# Substitutions in a minibinder against an HTH HARE-type domain

The target was an HTH HARE-type domain-containing protein from Actinomycetota, possibly one domain of it.

Target: MAEPKPRKRRPHNELKNAMREYLARKGGGPASISEIKDAVYDEVGEAPDSSFRSALQDERYFVRVERGVFRLRD

Starting binder, 89 residues: SEEYEEISEEEFRESVRLSIRAIKQMLEDGDSFEEIYKEVKENYEVEFLIEAARRDPRARRIFIELFREAIELSPEMREFVEKVLLALQ

Modelled complex:
């Protein structure tokens, strides 16, 4: 049996929470998807860009500023 | 948690909905259909949702329901959704 790793689980908010924390530390953003991905790598590990794009569609937490650039919702 | 967690029905619906919105946004940004489809196939989250839909009849029904609603968003979205539905067969 494979032991659980320090890896992301199935969709359950882990990625969204890491991104929210990063953007909060940056004063709410804005930040590109690439910047966010690099910033949260230590916490969430490797994830495809589309996982970030999907998570960033959650309008409860994020606002799109322009193509590929997001900030926290006020 | 170090243990694998199963997705609740509500989490599954939310994940599908967010994925659909991301696809729609990429289409509106002018990304090509093939670029979006390639990224969707590589999306760990979307592959997981497809696999869940294959194994669980309730998840499959929800997945299809939400994607059929997405077809009414645009002709480009319809073509994309039709390809995804074929991949589930």
């Amino acid at each position: 049996m494979a032991e659980p790793k320090p890896r992301k689980r199935r969709p359950h908010n882990e990625l969204k929470n890491a991104m929210r924390e990063y953007l909060a530390r940056k004063g709410g953003g804005p930040a590109s998807i690439s910047e966010i991905k690099d910033a949260v790598y230590d916490e969430v590990g490797e994830a495809p860009d589309s996982s970030f794009r999907s998570a960033l569609q959650d309008e409860r937490y994020f606002v799109r500023v322009e193509r590929g650039v997001f900030r926290l919702r006020d | 948690s170090e243990e694998y967690e199963e997705i609740s029905e509500e989490e599954f619906r939310e994940s599908v909905r967010l994925s659909i919105r991301a696809i729609k946004q990429m289409l509106e940004d002018g990304d090509s259909f093939e670029e979006i489809y390639k990224e969707v196939k590589e999306n760990y989250e979307v592959e997981f949702l497809i696999e869940a839909a294959r194994r669980d009849p309730r998840a499959r029904r929800i997945f299809i329901e939400l994607f059929r609603e997405a077809i009414e968003l645009s002709p480009e979205m319809r073509e994309f959704v039709e390809k995804v539905l074929l991949a589930l067969q």

The binder's first helix lay along the target, with Leu18 and Ala22 near target Ser54, Arg21 paired with target Glu59, and Asp29 paired with target Arg64. Binder Glu39, Asn43 and Tyr44 met the stretch from target Pro48 to Arg53.

All structures and effects of substitution were computed, not measured. Each variant was built on and compared with the best design so far, called the reference. Residues belong to the binder unless marked as the target's.

## 1. Leu18 to Lys

Against the reference, Leu18 to Lys was predicted to be worse. This first-helix leucine had rested against target Ser54, Gln57 and Asp58, and the variant could not be placed reliably. The site probably suited a nonpolar side chain better than a charge, despite the nearby aspartate.

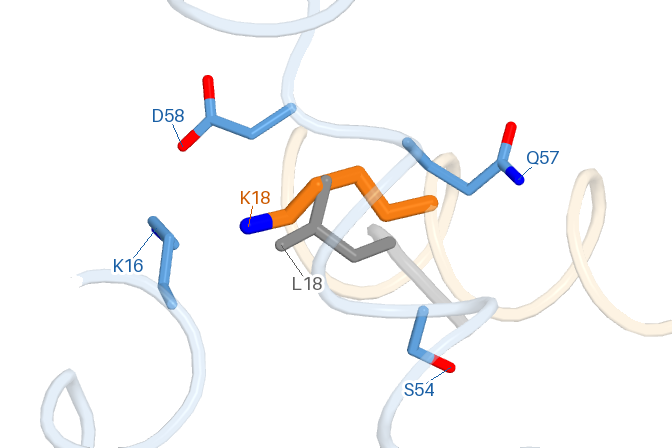
Leu18 to Lys near target Ser54, Gln57 and Asp58, with the old side chain gray, the new one orange and target residues blue. The close-ups each come from a single predicted structure, whose polar contacts are dashed; the discussion ignores those that don't recur across predictions.

## 2. Glu45 to Asp, Phe48 to Glu

Between the reference and the variant with Glu45 to Asp and Phe48 to Glu, the reference was the better predicted binder. In the third helix, Glu45 had grazed target Ser51, while Phe48 made no lasting contact. No dependable pose emerged. Replacing an aromatic ring with a charge may have disturbed the binder's own packing.

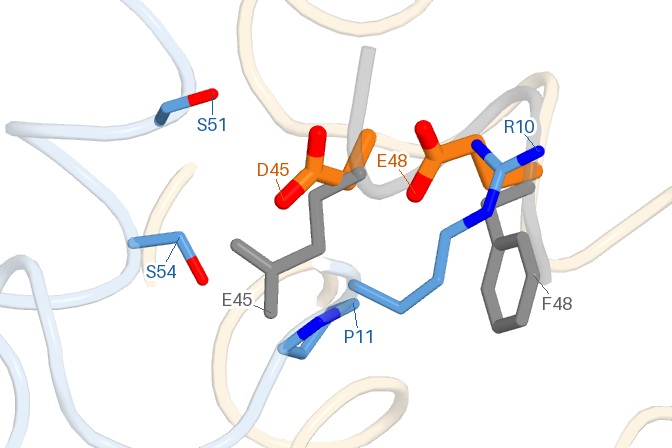
Glu45 to Asp and Phe48 to Glu, overlaid on the earlier pose near target Pro11 and Ser51.

## 3. Glu11 to Val, Gln25 to Glu

With Glu11 to Val and Gln25 to Glu, the complex was predicted to be less tight. Glu11 had brushed target His12, and Gln25 had leaned on target Arg64. The variant's placement was uncertain, and neither first-helix change could be singled out.

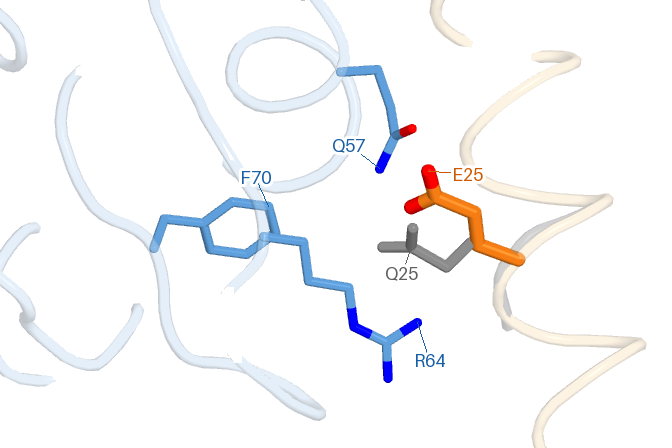
Gln25 to Glu, overlaid on the earlier pose near target Gln57 and Arg64.

## 4. Arg21 to His

Arg21 to His impaired predicted binding. Arginine had formed a salt bridge with target Glu59 and a hydrogen bond to the backbone of target Gln57. Histidine, shorter and mostly neutral, probably could not replace that reach, and no convincing complex formed.

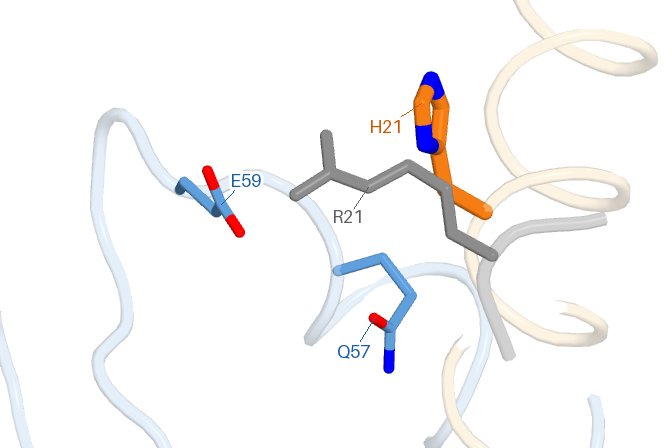
Arg21 to His near target Gln57 and Glu59.

## 5. Glu35 to Lys, Glu45 to Ile

Glu35 to Lys with Glu45 to Ile was predicted to be better. Ile45 nestled against target Pro11, His12 and Ser51, where glutamate had hardly engaged. Position 35, in the second helix and previously out of contact, now put a positive charge near target Arg67. Elsewhere, Glu14 gained a salt bridge to target Lys16 and Arg21 lost its own to target Glu59.

Nonpolar contact with the target's rings was the likelier benefit, though it was not isolated. This variant became the reference.

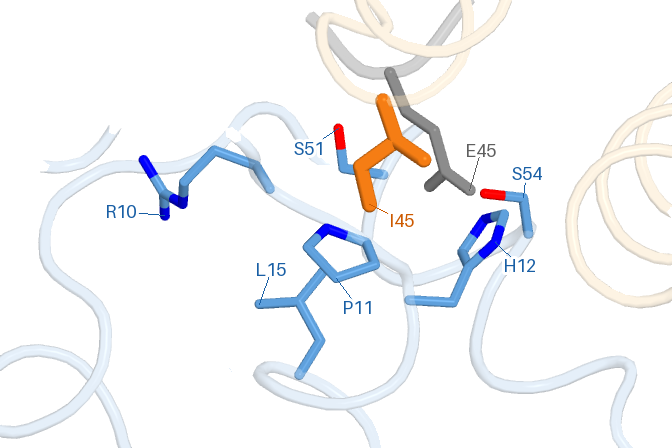
Glu45 to Ile near target Pro11, His12 and Ser51.

## 6. Ser19 to Thr

Ser19 to Thr gave a better predicted binder than the reference and was carried forward. Both side chains only skimmed target His12 and Ser54, so local contacts did not explain the gain. Further along the helix, Gln25 switched its hydrogen bond from target Gln57 to Arg64.

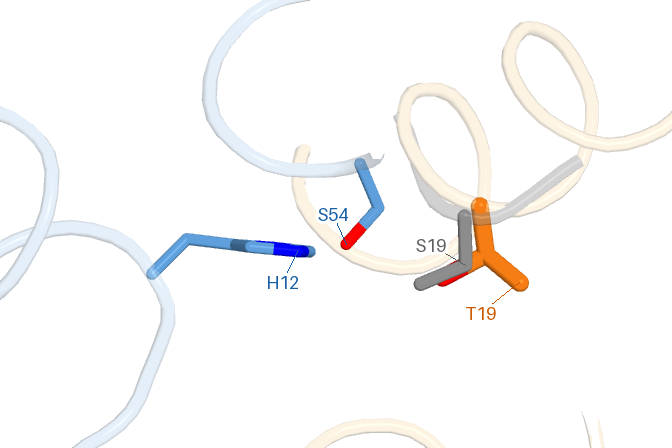
Ser19 to Thr near target His12 and Ser54.

## 7. Glu11 to Gln, Gln25 to Glu

Glu11 to Gln with Gln25 to Glu was predicted to bind far less tightly. The original residues had hydrogen-bonded to target Asn13 and Arg64, respectively, and the variant had no reliable pose. Glutamate might seem a natural partner for arginine, yet both variants carrying Glu25 fared poorly. Both also removed Glu11, leaving the cause unresolved.

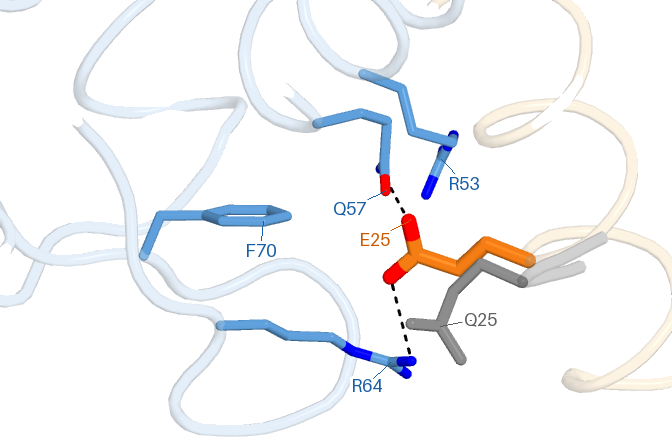
Gln25 to Glu near target Gln57 and Arg64.

## 8. Glu2 to Tyr, Leu18 to Phe

Predicted binding was impaired by Glu2 to Tyr with Leu18 to Phe. Position 2 stayed clear of the target, and Phe18 kept leucine's neighbors, target His12, Gln57 and Asp58. However, Glu14 lost target Lys16 and Gln25 lost target Arg64, despite new contacts with target Arg10 and Arg53. The bulkier ring may have nudged the helix.

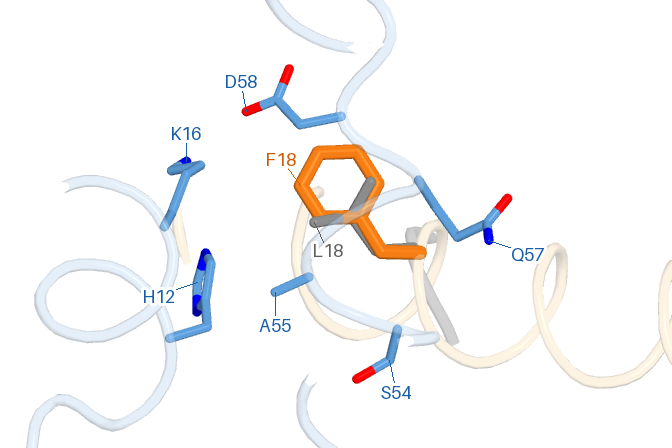
Leu18 to Phe near target His12, Gln57 and Asp58.

## 9. Tyr44 to Leu

Tyr44 to Leu came out worse in the prediction. At the start of the third helix, tyrosine had touched target Arg9, Ala47, Pro48 and Ser51 and hydrogen-bonded to the backbone of target Arg10. Leucine retained only the Pro48 contact and a main-chain bond to target Ser51. The ring's reach and hydroxyl apparently mattered.

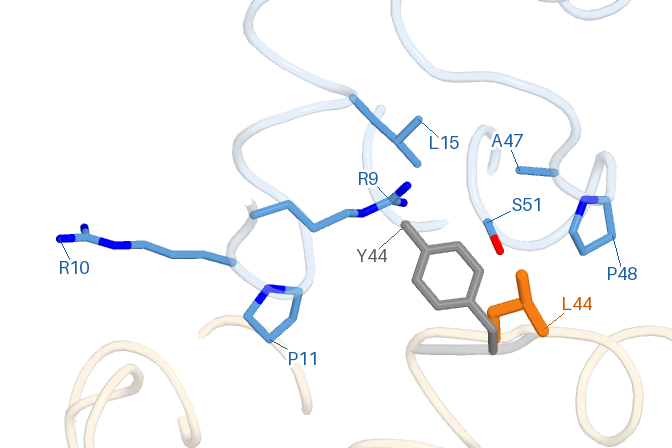
Tyr44 to Leu near target Arg9, Arg10, Ala47, Pro48 and Ser51.

## 10. Glu3 to Asp, Ile45 to Leu

Compared with Glu3 to Asp plus Ile45 to Leu, the reference was by far the better predicted binder. Asp3 lost a faint contact with target Lys8 and Arg9. Leu45 kept target His12 but lost Pro11, and Glu14 lost its salt bridges to target Lys16 and Arg60. Isoleucine's branching may fit better, although the Glu3 change could have contributed.

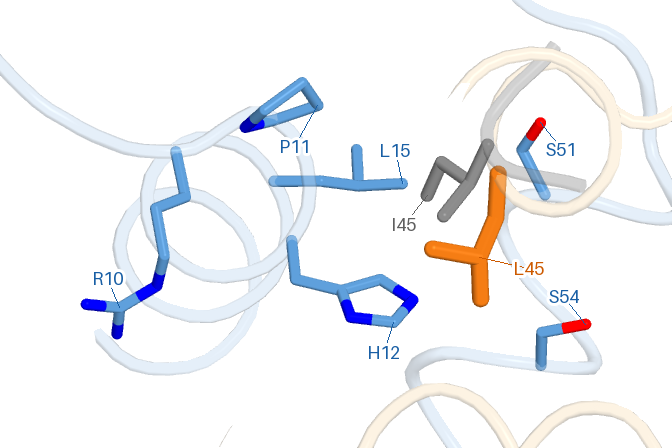
Ile45 to Leu near target Pro11 and His12.

## 11. Ala22 to Met, Ile71 to Val

The complex with Ala22 to Met and Ile71 to Val was predicted to be tighter. Met22 kept alanine's contacts with target Ser54 and Gln57 and extended to target Arg53, plausibly covering the nonpolar part of that side chain. Position 71, in the fourth helix, remained off the interface, though an indirect effect was possible. Both substitutions entered the reference.

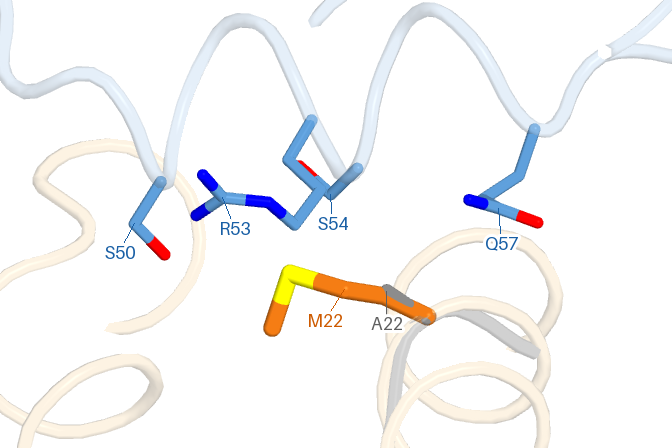
Ala22 to Met near target Arg53, Ser54 and Gln57.

## 12. Glu42 to Met, Ala87 to Pro

Glu42 to Met with Ala87 to Pro left predicted binding essentially unchanged. Either residue at position 42, in the second helix, only grazed target Pro48, and position 87 lay away from the target. The reference stood.

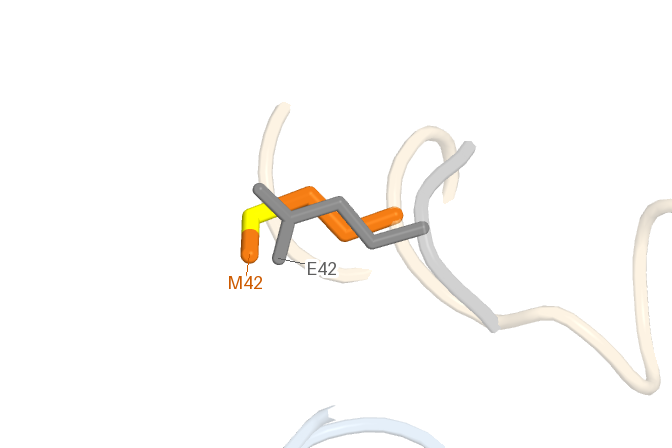
Glu42 to Met, with no target residue close enough to show.

## 13. Asp29 to Ser

Asp29 to Ser was computed to be worse. At the end of the first helix, aspartate had formed a salt bridge with target Arg64 and a backbone hydrogen bond to target Arg67. Serine scarcely reached either, suggesting that this basic patch favored a negative charge.

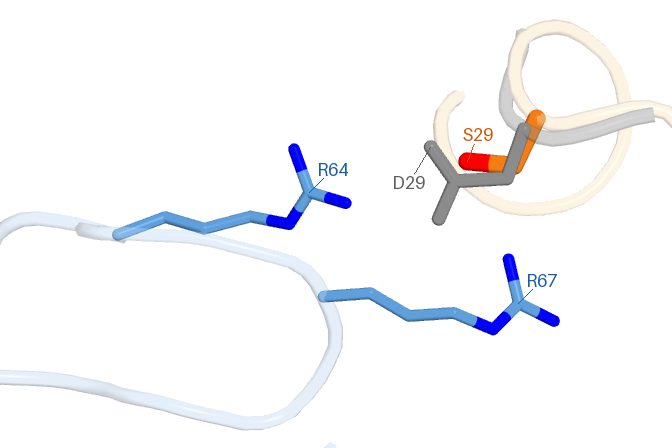
Asp29 to Ser near target Arg64 and Arg67.

## 14. Glu42 to Met, Arg55 to Lys

Between the reference and Glu42 to Met plus Arg55 to Lys, neither was clearly the better predicted binder. Met42 remained marginal to target Pro48, and the third-helix swap preserved a charge outside the interface. Neither was kept.

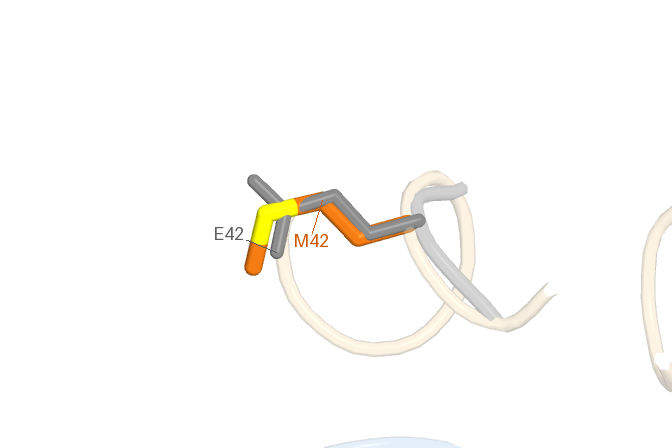
Glu42 to Met, without nearby target residues.

## 15. Glu42 to Met

With Glu42 to Met alone, the complex was predicted to be about as tight as the reference. Ser15 gained some contact with target His12, but position 42 stayed peripheral, apparently indifferent to losing its charge. The reference was retained.

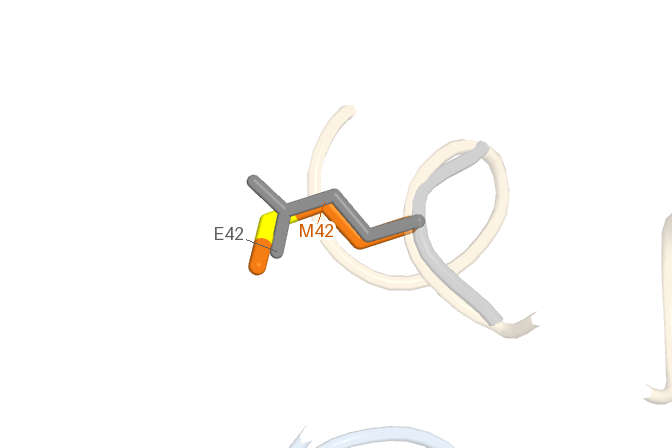
Glu42 to Met, with no target residue in drawing range.

## 16. Leu18 to Asn, Ile45 to Thr

Leu18 to Asn with Ile45 to Thr greatly impaired predicted binding. The binder shifted, and Asn18 kept only target Gln57. Thr45 left target Pro11 and His12 and hydrogen-bonded to the backbone of target Arg7. New polar bonds apparently could not replace the nonpolar contacts around target His12.

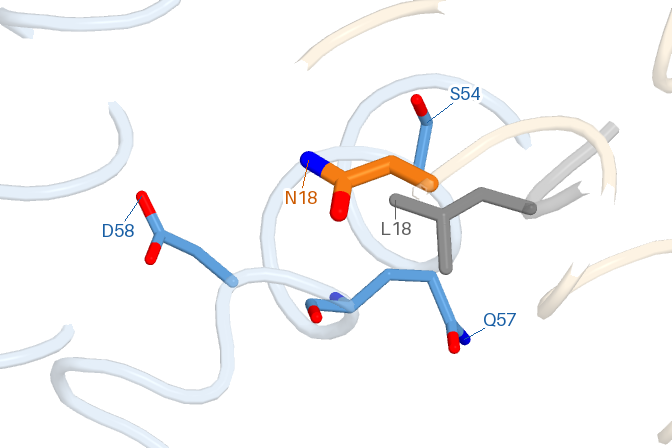
Leu18 to Asn near target Ser54, Gln57 and Asp58, with the old binder overlaid on the new pose.

## 17. Leu66 to Ala, Ser74 to Tyr

Leu66 to Ala with Ser74 to Tyr was predicted to be roughly equivalent and was not kept. These fourth-helix and loop positions had no persistent target contact before or after. A new salt bridge from Arg17 to target Glu59 brought no evident gain.

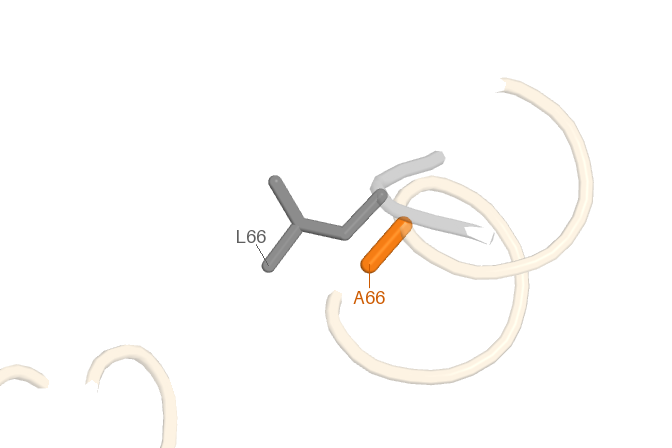
Leu66 to Ala, with no target residue near enough to draw.

## 18. Glu39 to Ser, Ile45 to Pro

Against Glu39 to Ser plus Ile45 to Pro, the reference was much the better predicted binder. Ser39, in the second helix, kept a backbone hydrogen bond to target Ser50 but lost the salt bridge to target Arg53. The pose moved, and Pro45 traded target Pro11 and His12 for Arg7. Either the missing charge or proline's backbone constraint could have been responsible.

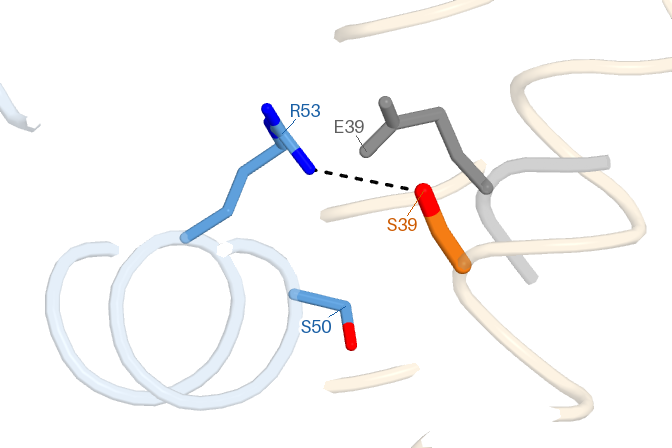
Glu39 to Ser near target Ser50 and Arg53.

## The best design and what the target favors

Variant 11 was the best overall, predicted to bind far better than the start and with a confidently modelled interface. It carried Ser19 to Thr, Ala22 to Met, Glu35 to Lys, Glu45 to Ile and Ile71 to Val.

Final binder: SEEYEEISEEEFRESVRLTIRMIKQMLEDGDSFEKIYKEVKENYIVEFLIEAARRDPRARRIFIELFREAVELSPEMREFVEKVLLALQ

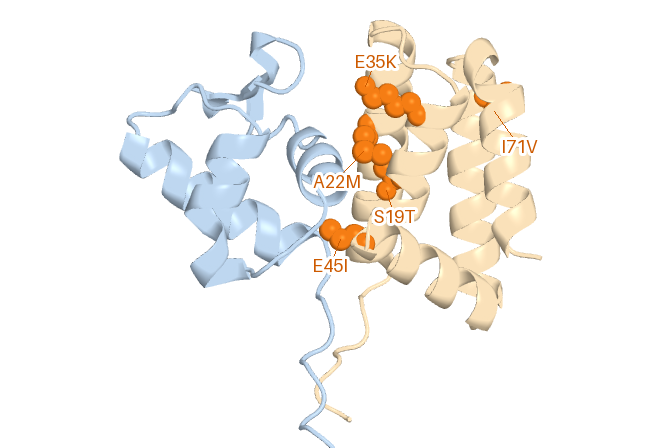
The final complex, with the target pale blue, the binder pale orange and side chains differing from the start as orange spheres.

The predictions favored nonpolar side chains of the right shape: Leu18 against target His12, Gln57 and Asp58, Ile45 against target Pro11 and His12, and Met22 across target Arg53, Ser54 and Gln57. Evidence for the latter two came only from paired substitutions. They also favored the large aromatic Tyr44 beside target Pro48, a long basic residue at 21, and threonine over serine at 19.

Around these, the preferred design answered target arginines with acids, Asp29 for Arg64 and Glu39 for Arg53, and kept hydrogen bonds from Glu11 and Gln25. Positions 42, 55, 66, 74 and 87 tolerated the changes tried. The predictions argued against polar or bulkier residues at 18, shortening the side chains at 21, 29 or 44, replacing Ile45 even with leucine, and changing Glu11 and Gln25 together.